Designing a minibinder for an unannotated bacterial protein

The surface in question is a stretch of beta strands and adjoining loops on an unannotated bacterial protein, where nonpolar side chains lie among charged ones. The binder is a helical chain of 64 residues. All structures and binding effects described here are computed, and none is measured.

Target sequence: MTPTAENPPSNDDTLRPLGEAGTGERRPWGEFVILDDGPAAKVKRITVEPGQRLSYQSHDKRSEHWIVVEGTAIVTLNDVDHTVPAGRTIEIPVHTKHRVRNDSTAPVVFIEVQTGTYFGEDDIVRYEDDYGRAGS

Starting binder: RYSPARRRRMRRAARRMRRAKRRAGPDRAAFLLRRMSPEDLIGYVFLVLNPELFERFLERRLRQ

Folding the sequences together gives this model.
């Protein structure tokens, strides 16, 4: 089993339409799907269920750009809230504390583009987490 | 599998979306983003953020 993700199959049906639940990675707040994992950038689609929020976190080796495609995200950057409706974007520089929450009754879906030198899931510092993962 | 036609289609789709976002405002852009295939959406996002990332993405996805 090769861990490299550079050569996905043609017609890979693990990709799903926006907002559809299924075989992706489930989390207590919703789900994410990795759409592309390359050397220059990693791309996720993230769905935040109504009333949920992600951990308040930062990364040491990457910046992120978020493009909201459904709903309205409330994004906290270094303790300041920003309202980012569908069609708008927000940049999260490296080392920036950030969190998204969905204060509405419909899902929030956004595309997260990671850029930087390292995209491993272990590059994370959690400051607050509704599910007990802070500090991990 | 390399496909020059697929590359051109993705580039046109990404540019069309960028143009539509500028012209129609965020509500129309959000509607169009939701209708894009995942592959076209990735291409659009890279083209908007950094055209070099877009070209590298195309080369990598189309390389055999």
């Amino acid at each position: 089993m090769t861990p490299t993700a550079e050569n996905p199959p043609s017609n890979d049906d693990t990709l799903r339409p926006l907002g559809e639940a299924g075989t992706g990675e489930r989390r207590p707040w919703g789900e994410f799907v990795i759409l592309d994992d390359g050397p220059a950038a990693k791309v996720k689609r993230i769905t935040v269920e109504p009333g949920q929020r992600l951990s308040y976190q930062s990364h040491d080796k990457r910046s992120e750009h978020w493009i909201v495609v459904e709903g309205t995200a409330i994004v906290t950057l270094n303790d300041v809230d920003h309202t980012v409706p569908a069609g708008r974007t927000i940049e999260i520089p490296v080392h920036t504390k950030h969190r998204v929450r969905n204060d509405s009754t419909a899902p929030v879906v956004f595309i997260e583009v990671q850029t930087g030198t390292y995209f491993g899931e272990d590059d994370i510092v959690r400051y607050e987490d509704d599910y007990g993962r802070a500090g991990s | 599998r390399y496909s020059p036609a697929r590359r051109r289609r993705m580039r046109r789709a990404a540019r069309r979306m960028r143009r539509a976002k500028r012209r129609a405002g965020p509500d129309r852009a959000a509607f169009l983003l939701r209708r894009m295939s995942p592959e076209d959406l990735i291409g659009y996002v890279f083209l908007v953020l950094n055209p070099e990332l877009f070209e590298r993405f195309l080369e990598r996805r189309l390389r055999q």

Each variant is made from the running best and compared with it. The starting design holds that role at first, although the prediction cannot place it reliably on the target. Substitutions are always in the binder.

1. What happens with L to R at both position 49, in helix 3, and position 62, in the tail? Neither leucine has a known partner. The variant underperforms in silico and is not kept. It has no reliable placement either, so contacts cannot explain the result.

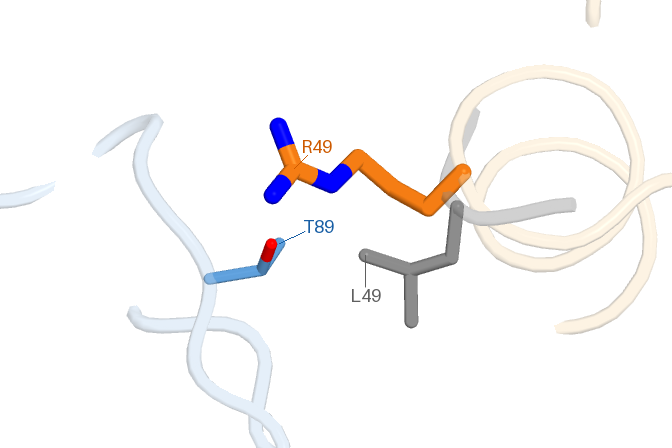
L to R at position 49 near target T89, with the designs superposed; in close-ups the old side chain is gray, the new one orange and target residues blue. The close-ups each come from a single predicted structure, whose polar contacts are dashed; the description keeps to bonds found in a majority of the models.

2. Does P to I at position 26, in helix 2, help when joined by R to H at position 60, in helix 4? Neither old residue has defined contacts. In silico, the pair underperforms. It trades away a rigid proline and a positive charge, but with the pose still unsettled, neither can be blamed.

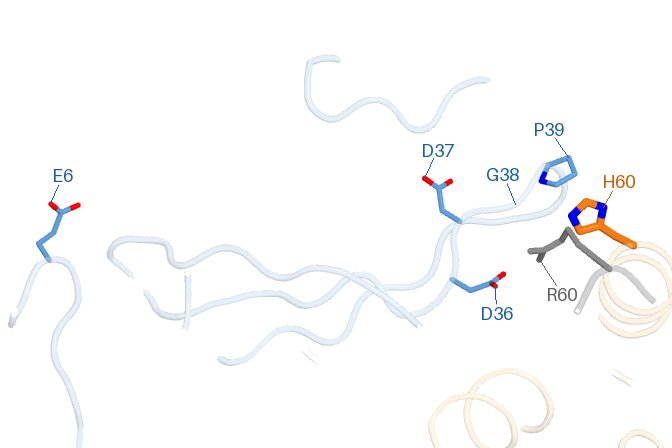
R to H at position 60, with target E6, D36, D37, G38 and P39.

3. How about R to F at position 61, in helix 4, with L to R at position 62, both still without known partners? This variant underperforms in silico. Charge and nonpolar bulk effectively swap places, and the binder remains unplaced.

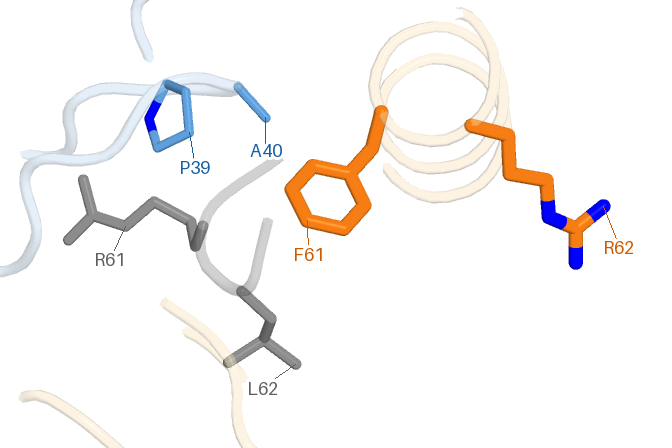
R to F at position 61 and L to R at position 62 near target P39 and A40, with the designs superposed.

4. What comes of V to E at position 45, in helix 3, plus R to M at position 60? With no contacts established for either old residue, the comparison shows the variant underperforming in silico. No dependable pose emerges to say why.

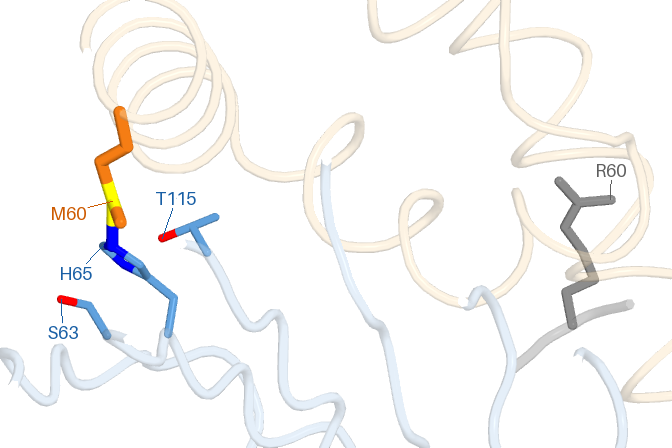
R to M at position 60 near target S63, H65 and T115, with the designs superposed.

5. Do Y to R at position 2, in the opening loop, and R to L at position 61 make a difference? Neither site has an assigned partner. The variant underperforms in silico, again without a trustworthy placement.

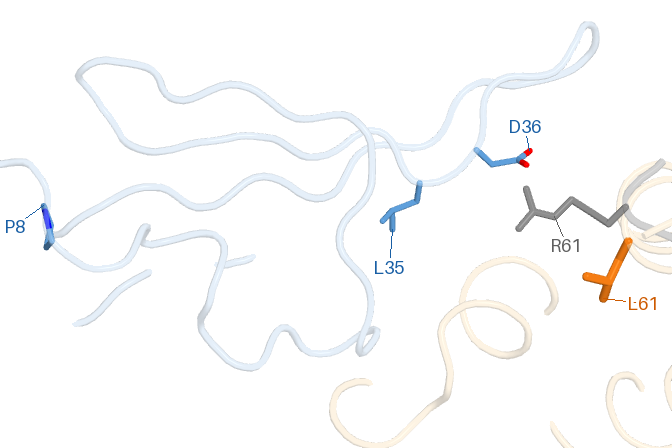
R to L at position 61, with target P8, L35 and D36.

6. What does L to R at position 62 do alone, with the leucine's surroundings still undefined? It underperforms in silico. This isolates the substitution as unfavorable in the starting design, though no contacts account for it.

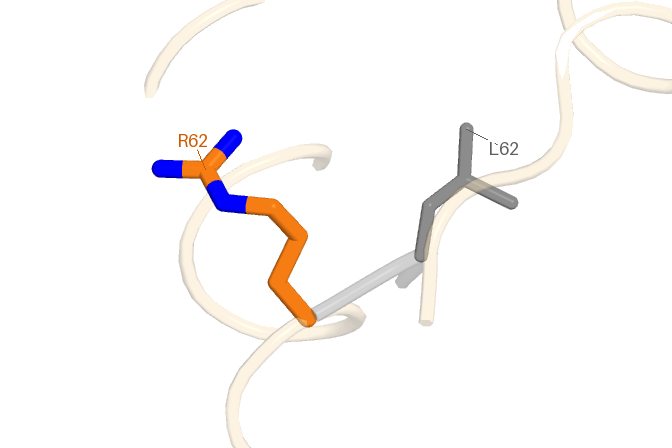
L to R at position 62, with the designs superposed and no target residue near enough to draw.

7. How does Y to R at position 2 fare beside I to V at position 42, in helix 3? Neither old residue has known contacts. The variant outperforms the start in silico and becomes the running best. The binder now has a defined pose, with its V42 against target L35, D36 and V43, while its R2 makes no lasting contact. The smaller valine may let the helix settle onto the strands, although the two substitutions are not separated.

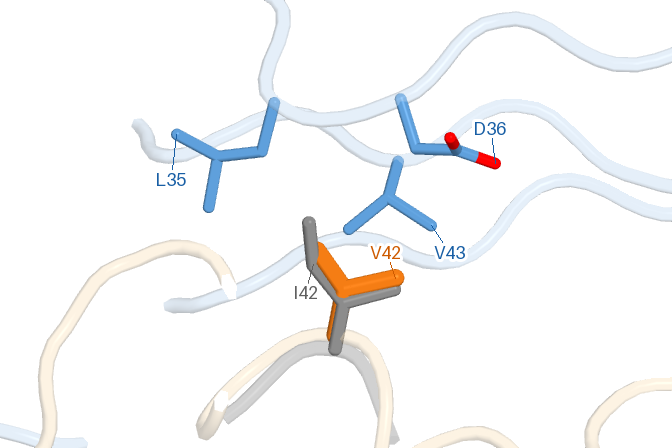
I to V at position 42, with target L35, D36 and V43.

8. What follows from F to K at position 46, where the helix 3 phenylalanine rests on target A41, V43 and V113? The variant underperforms in silico by a wide margin, and the pose becomes uncertain. Lysine probably cannot replace a broad aromatic ring here, since covering these nonpolar residues would mean shielding its charge from water.

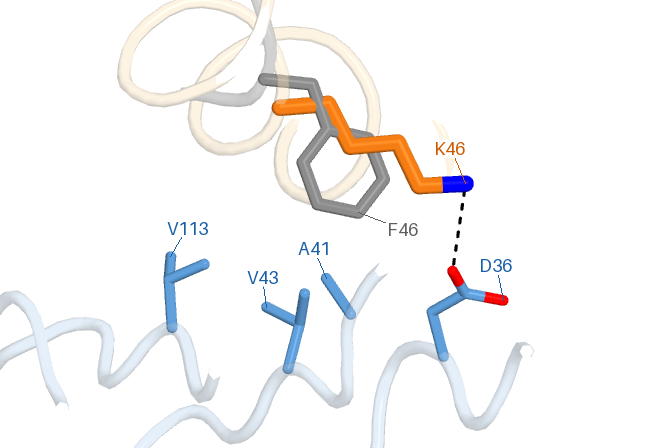
F to K at position 46, with target D36, A41, V43 and V113.

9. What about V to R at position 45 with R to K at position 60? The valine touches target I67, I111 and V113, and the arginine forms a salt bridge with target D36. In silico the pair underperforms badly, with no reliable placement. A long, charged residue on that nonpolar patch is a likely cause, but the shorter lysine may also contribute.

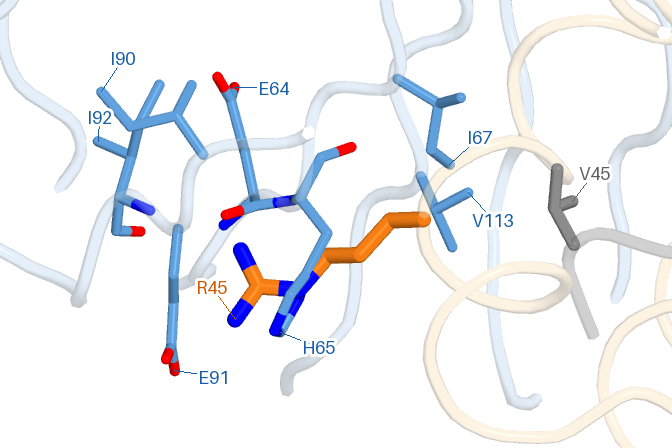
V to R at position 45, overlaid on the earlier pose, with target residues including H65, I67 and V113.

10. How does the design respond to F to I at position 46 and L to R at position 49? The phenylalanine covers target A41, V43 and V113, and the leucine meets target H65 and V113. The variant heavily underperforms in silico and loses its defined pose. Shrinking one nonpolar side chain while charging its neighbor plausibly undermines helix 3's contact face.

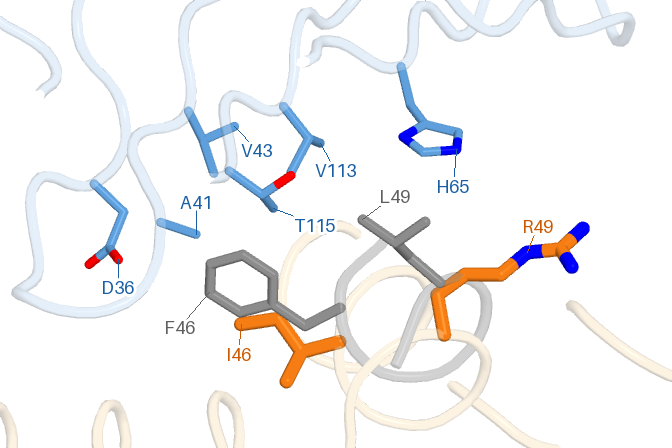
F to I at position 46 and L to R at position 49, overlaid on the earlier pose, with target D36, A41, V43, H65, V113 and T115.

11. What is the effect of A to E at position 29, in helix 2, and L to I at position 41, in helix 3? The alanine grazes target G87, and the leucine lies against target I111. Together they outperform the running best in silico, and both carry forward. Binder E29 still only brushes G87, but binder I41 reaches target L35 as well as I111, and binder A30 gains contact with target V69. Isoleucine's branching may fit better, though its share of the gain is not isolated.

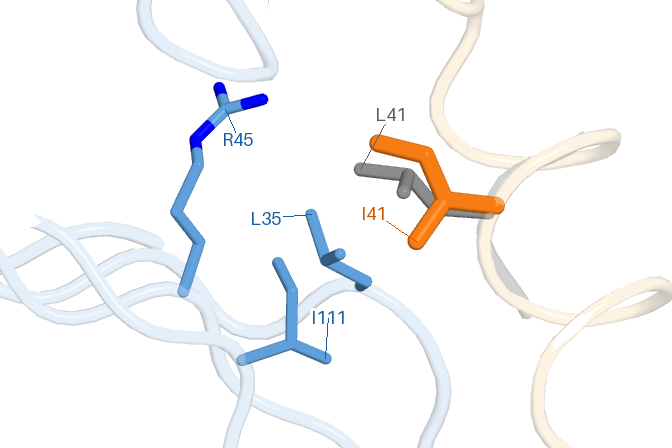
L to I at position 41, with target L35, R45 and I111 and the designs superposed.

12. What happens with L to Y at position 32, in helix 2, and V to L at position 45? The leucine has no stable target contact, while the valine now sits on target I67 and V113. This variant underperforms in silico. Binder Y32 finds no partner, and binder L45 touches target I67 and I111 but not V113. The pose moves and binder I41 loses target I111, suggesting that the larger residue crowds its neighbor.

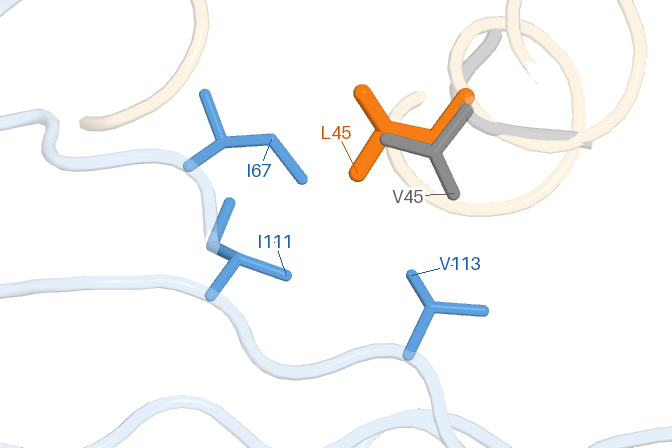
V to L at position 45, with target I67, I111 and V113.

13. How does R to I at position 35, in helix 2, combine with R to K at position 60? The first arginine holds no steady contact, and the second pairs with target D36. The result is a variant that underperforms sharply in silico. Yet binder K60 keeps the salt bridge and binder I35 stays off the target, so the contacts leave the drop unexplained.

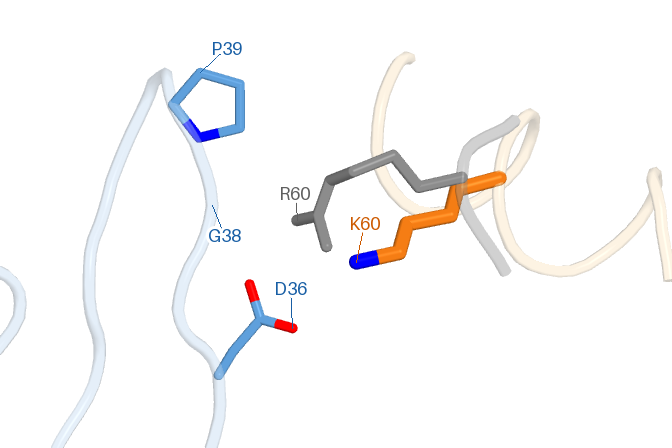
R to K at position 60, with target D36, G38 and P39.

14. What of P to Q at position 38, in helix 3, with R to D at position 60? The proline touches target L35, and the arginine bridges to target D36. In silico, this pair falls far behind, underperforming with no dependable pose. Reversing the charge opposite D36 probably turns attraction into repulsion, while the glutamine's part is unknown.

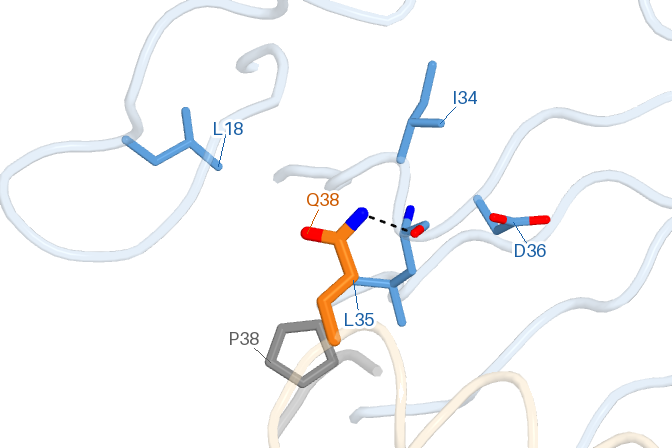
P to Q at position 38, with target L18, I34, L35 and D36.

15. What results from E back to A at position 29 and V to L at position 42? The glutamate skims target G87, and the valine nestles against target L35, D36 and V43. The variant underperforms greatly in silico, and its placement dissolves. Alanine at 29 was compatible with a defined pose earlier, so suspicion falls on the leucine, which, like the original isoleucine, may be too large here.

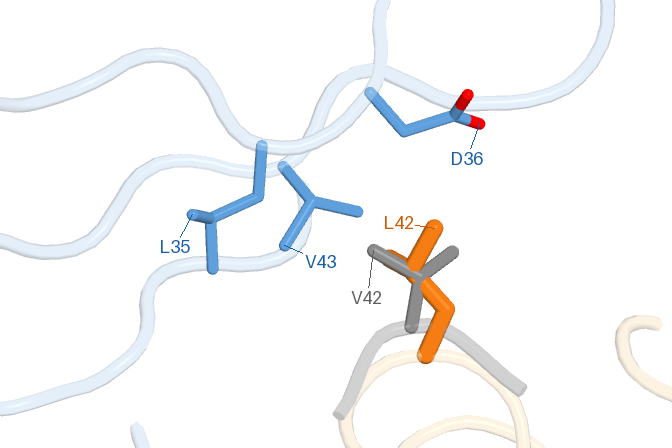
V to L at position 42, with target L35, D36 and V43.

16. What does L to R at position 62 do in the present design, where the leucine has no persistent target contact? It outperforms the running best in silico and is kept. The pose shifts, but the arginine finds no steady partner, so contacts do not explain the gain. Set beside variant 6, this shows that a substitution's predicted effect can depend on the rest of the sequence.

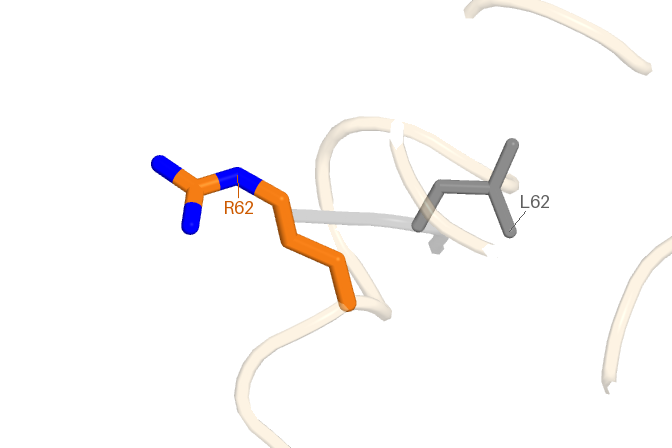
L to R at position 62, with no target residue near enough to draw.

17. How do P to D at position 38 and R to F at position 61 fare? The proline lies on target L35, and the arginine has no regular partner. In silico the variant outperforms the running best and replaces it. Binder D38 keeps the L35 contact and adds a salt bridge to target R45, while binder F61 makes no stable contact. The pose shifts, parting binder R56 from target A40 and binder R60 from target P39. The new charge pair may outweigh those losses, though the phenylalanine could also matter.

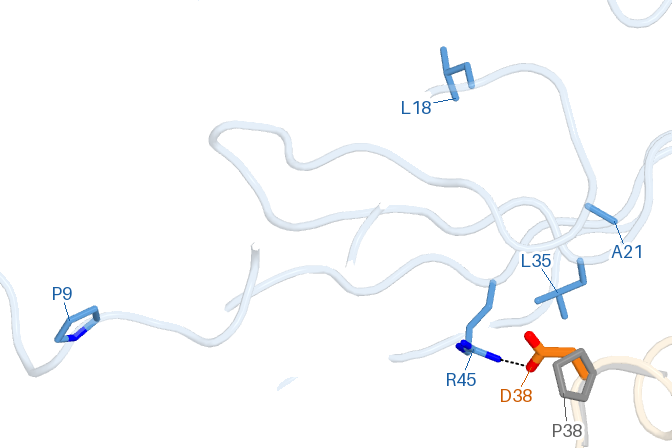
P to D at position 38, with target P9, L18, A21, L35 and R45.

18. What happens with L to N at position 58, a helix 4 residue without steady target contact? The variant underperforms markedly in silico. The asparagine does not engage the target either, so the interface offers no explanation. Asparagine is a poorer helix former than leucine and may weaken the binder's own fold.

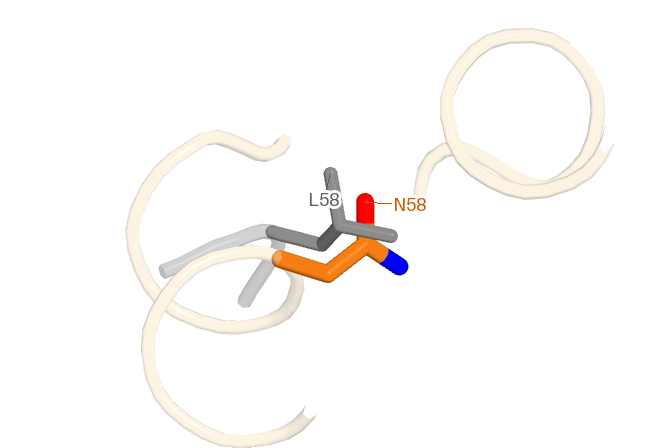
L to N at position 58, with no target residue near enough to draw.

The best design overall is variant 17, which far outperforms the start in silico and has a confidently predicted interface. It carries R2, E29, D38, I41, V42, F61 and R62.

Final binder: RRSPARRRRMRRAARRMRRAKRRAGPDREAFLLRRMSDEDIVGYVFLVLNPELFERFLERFRRQ

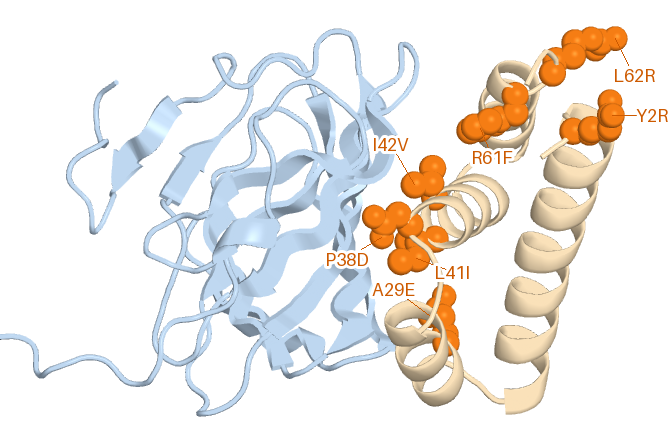
The final complex, with the target pale blue, the binder pale orange and side chains that differ from the start as orange spheres.

The predictions favor a nonpolar face on helix 3 laid across the target's strands. Binder I41 covers target L35 and I111, and binder V42 meets target L35, D36 and V43. Binder V45 sits on target I67 and V113, binder F46 on target A41 and V43, and binder L49 on target V113. Compact valines appear to suit 42 and 45, a large ring 46, and nonpolar leucine 49.

Around that core, the models favor complementary charges: binder D38 opposite target R45, and binder R60 opposite target D36. Helix 4 also lays L53 on target A40 and A41, and F57 on target D36. From helix 2, P26 touches target G87 and R88, A30 touches target V69 and A86, and L33 touches target V69. Binder R34 hydrogen-bonds to the backbone of target V69 and also contacts target E70. Most of these supporting positions are never varied.

The predictions argue against charge at binder positions 45, 46 and 49, extra bulk at 42 and 45, and replacing R60, although of these only lysine at 46 is tested alone. They also disfavor asparagine at 58, so even a position without target contacts can matter to predicted binding.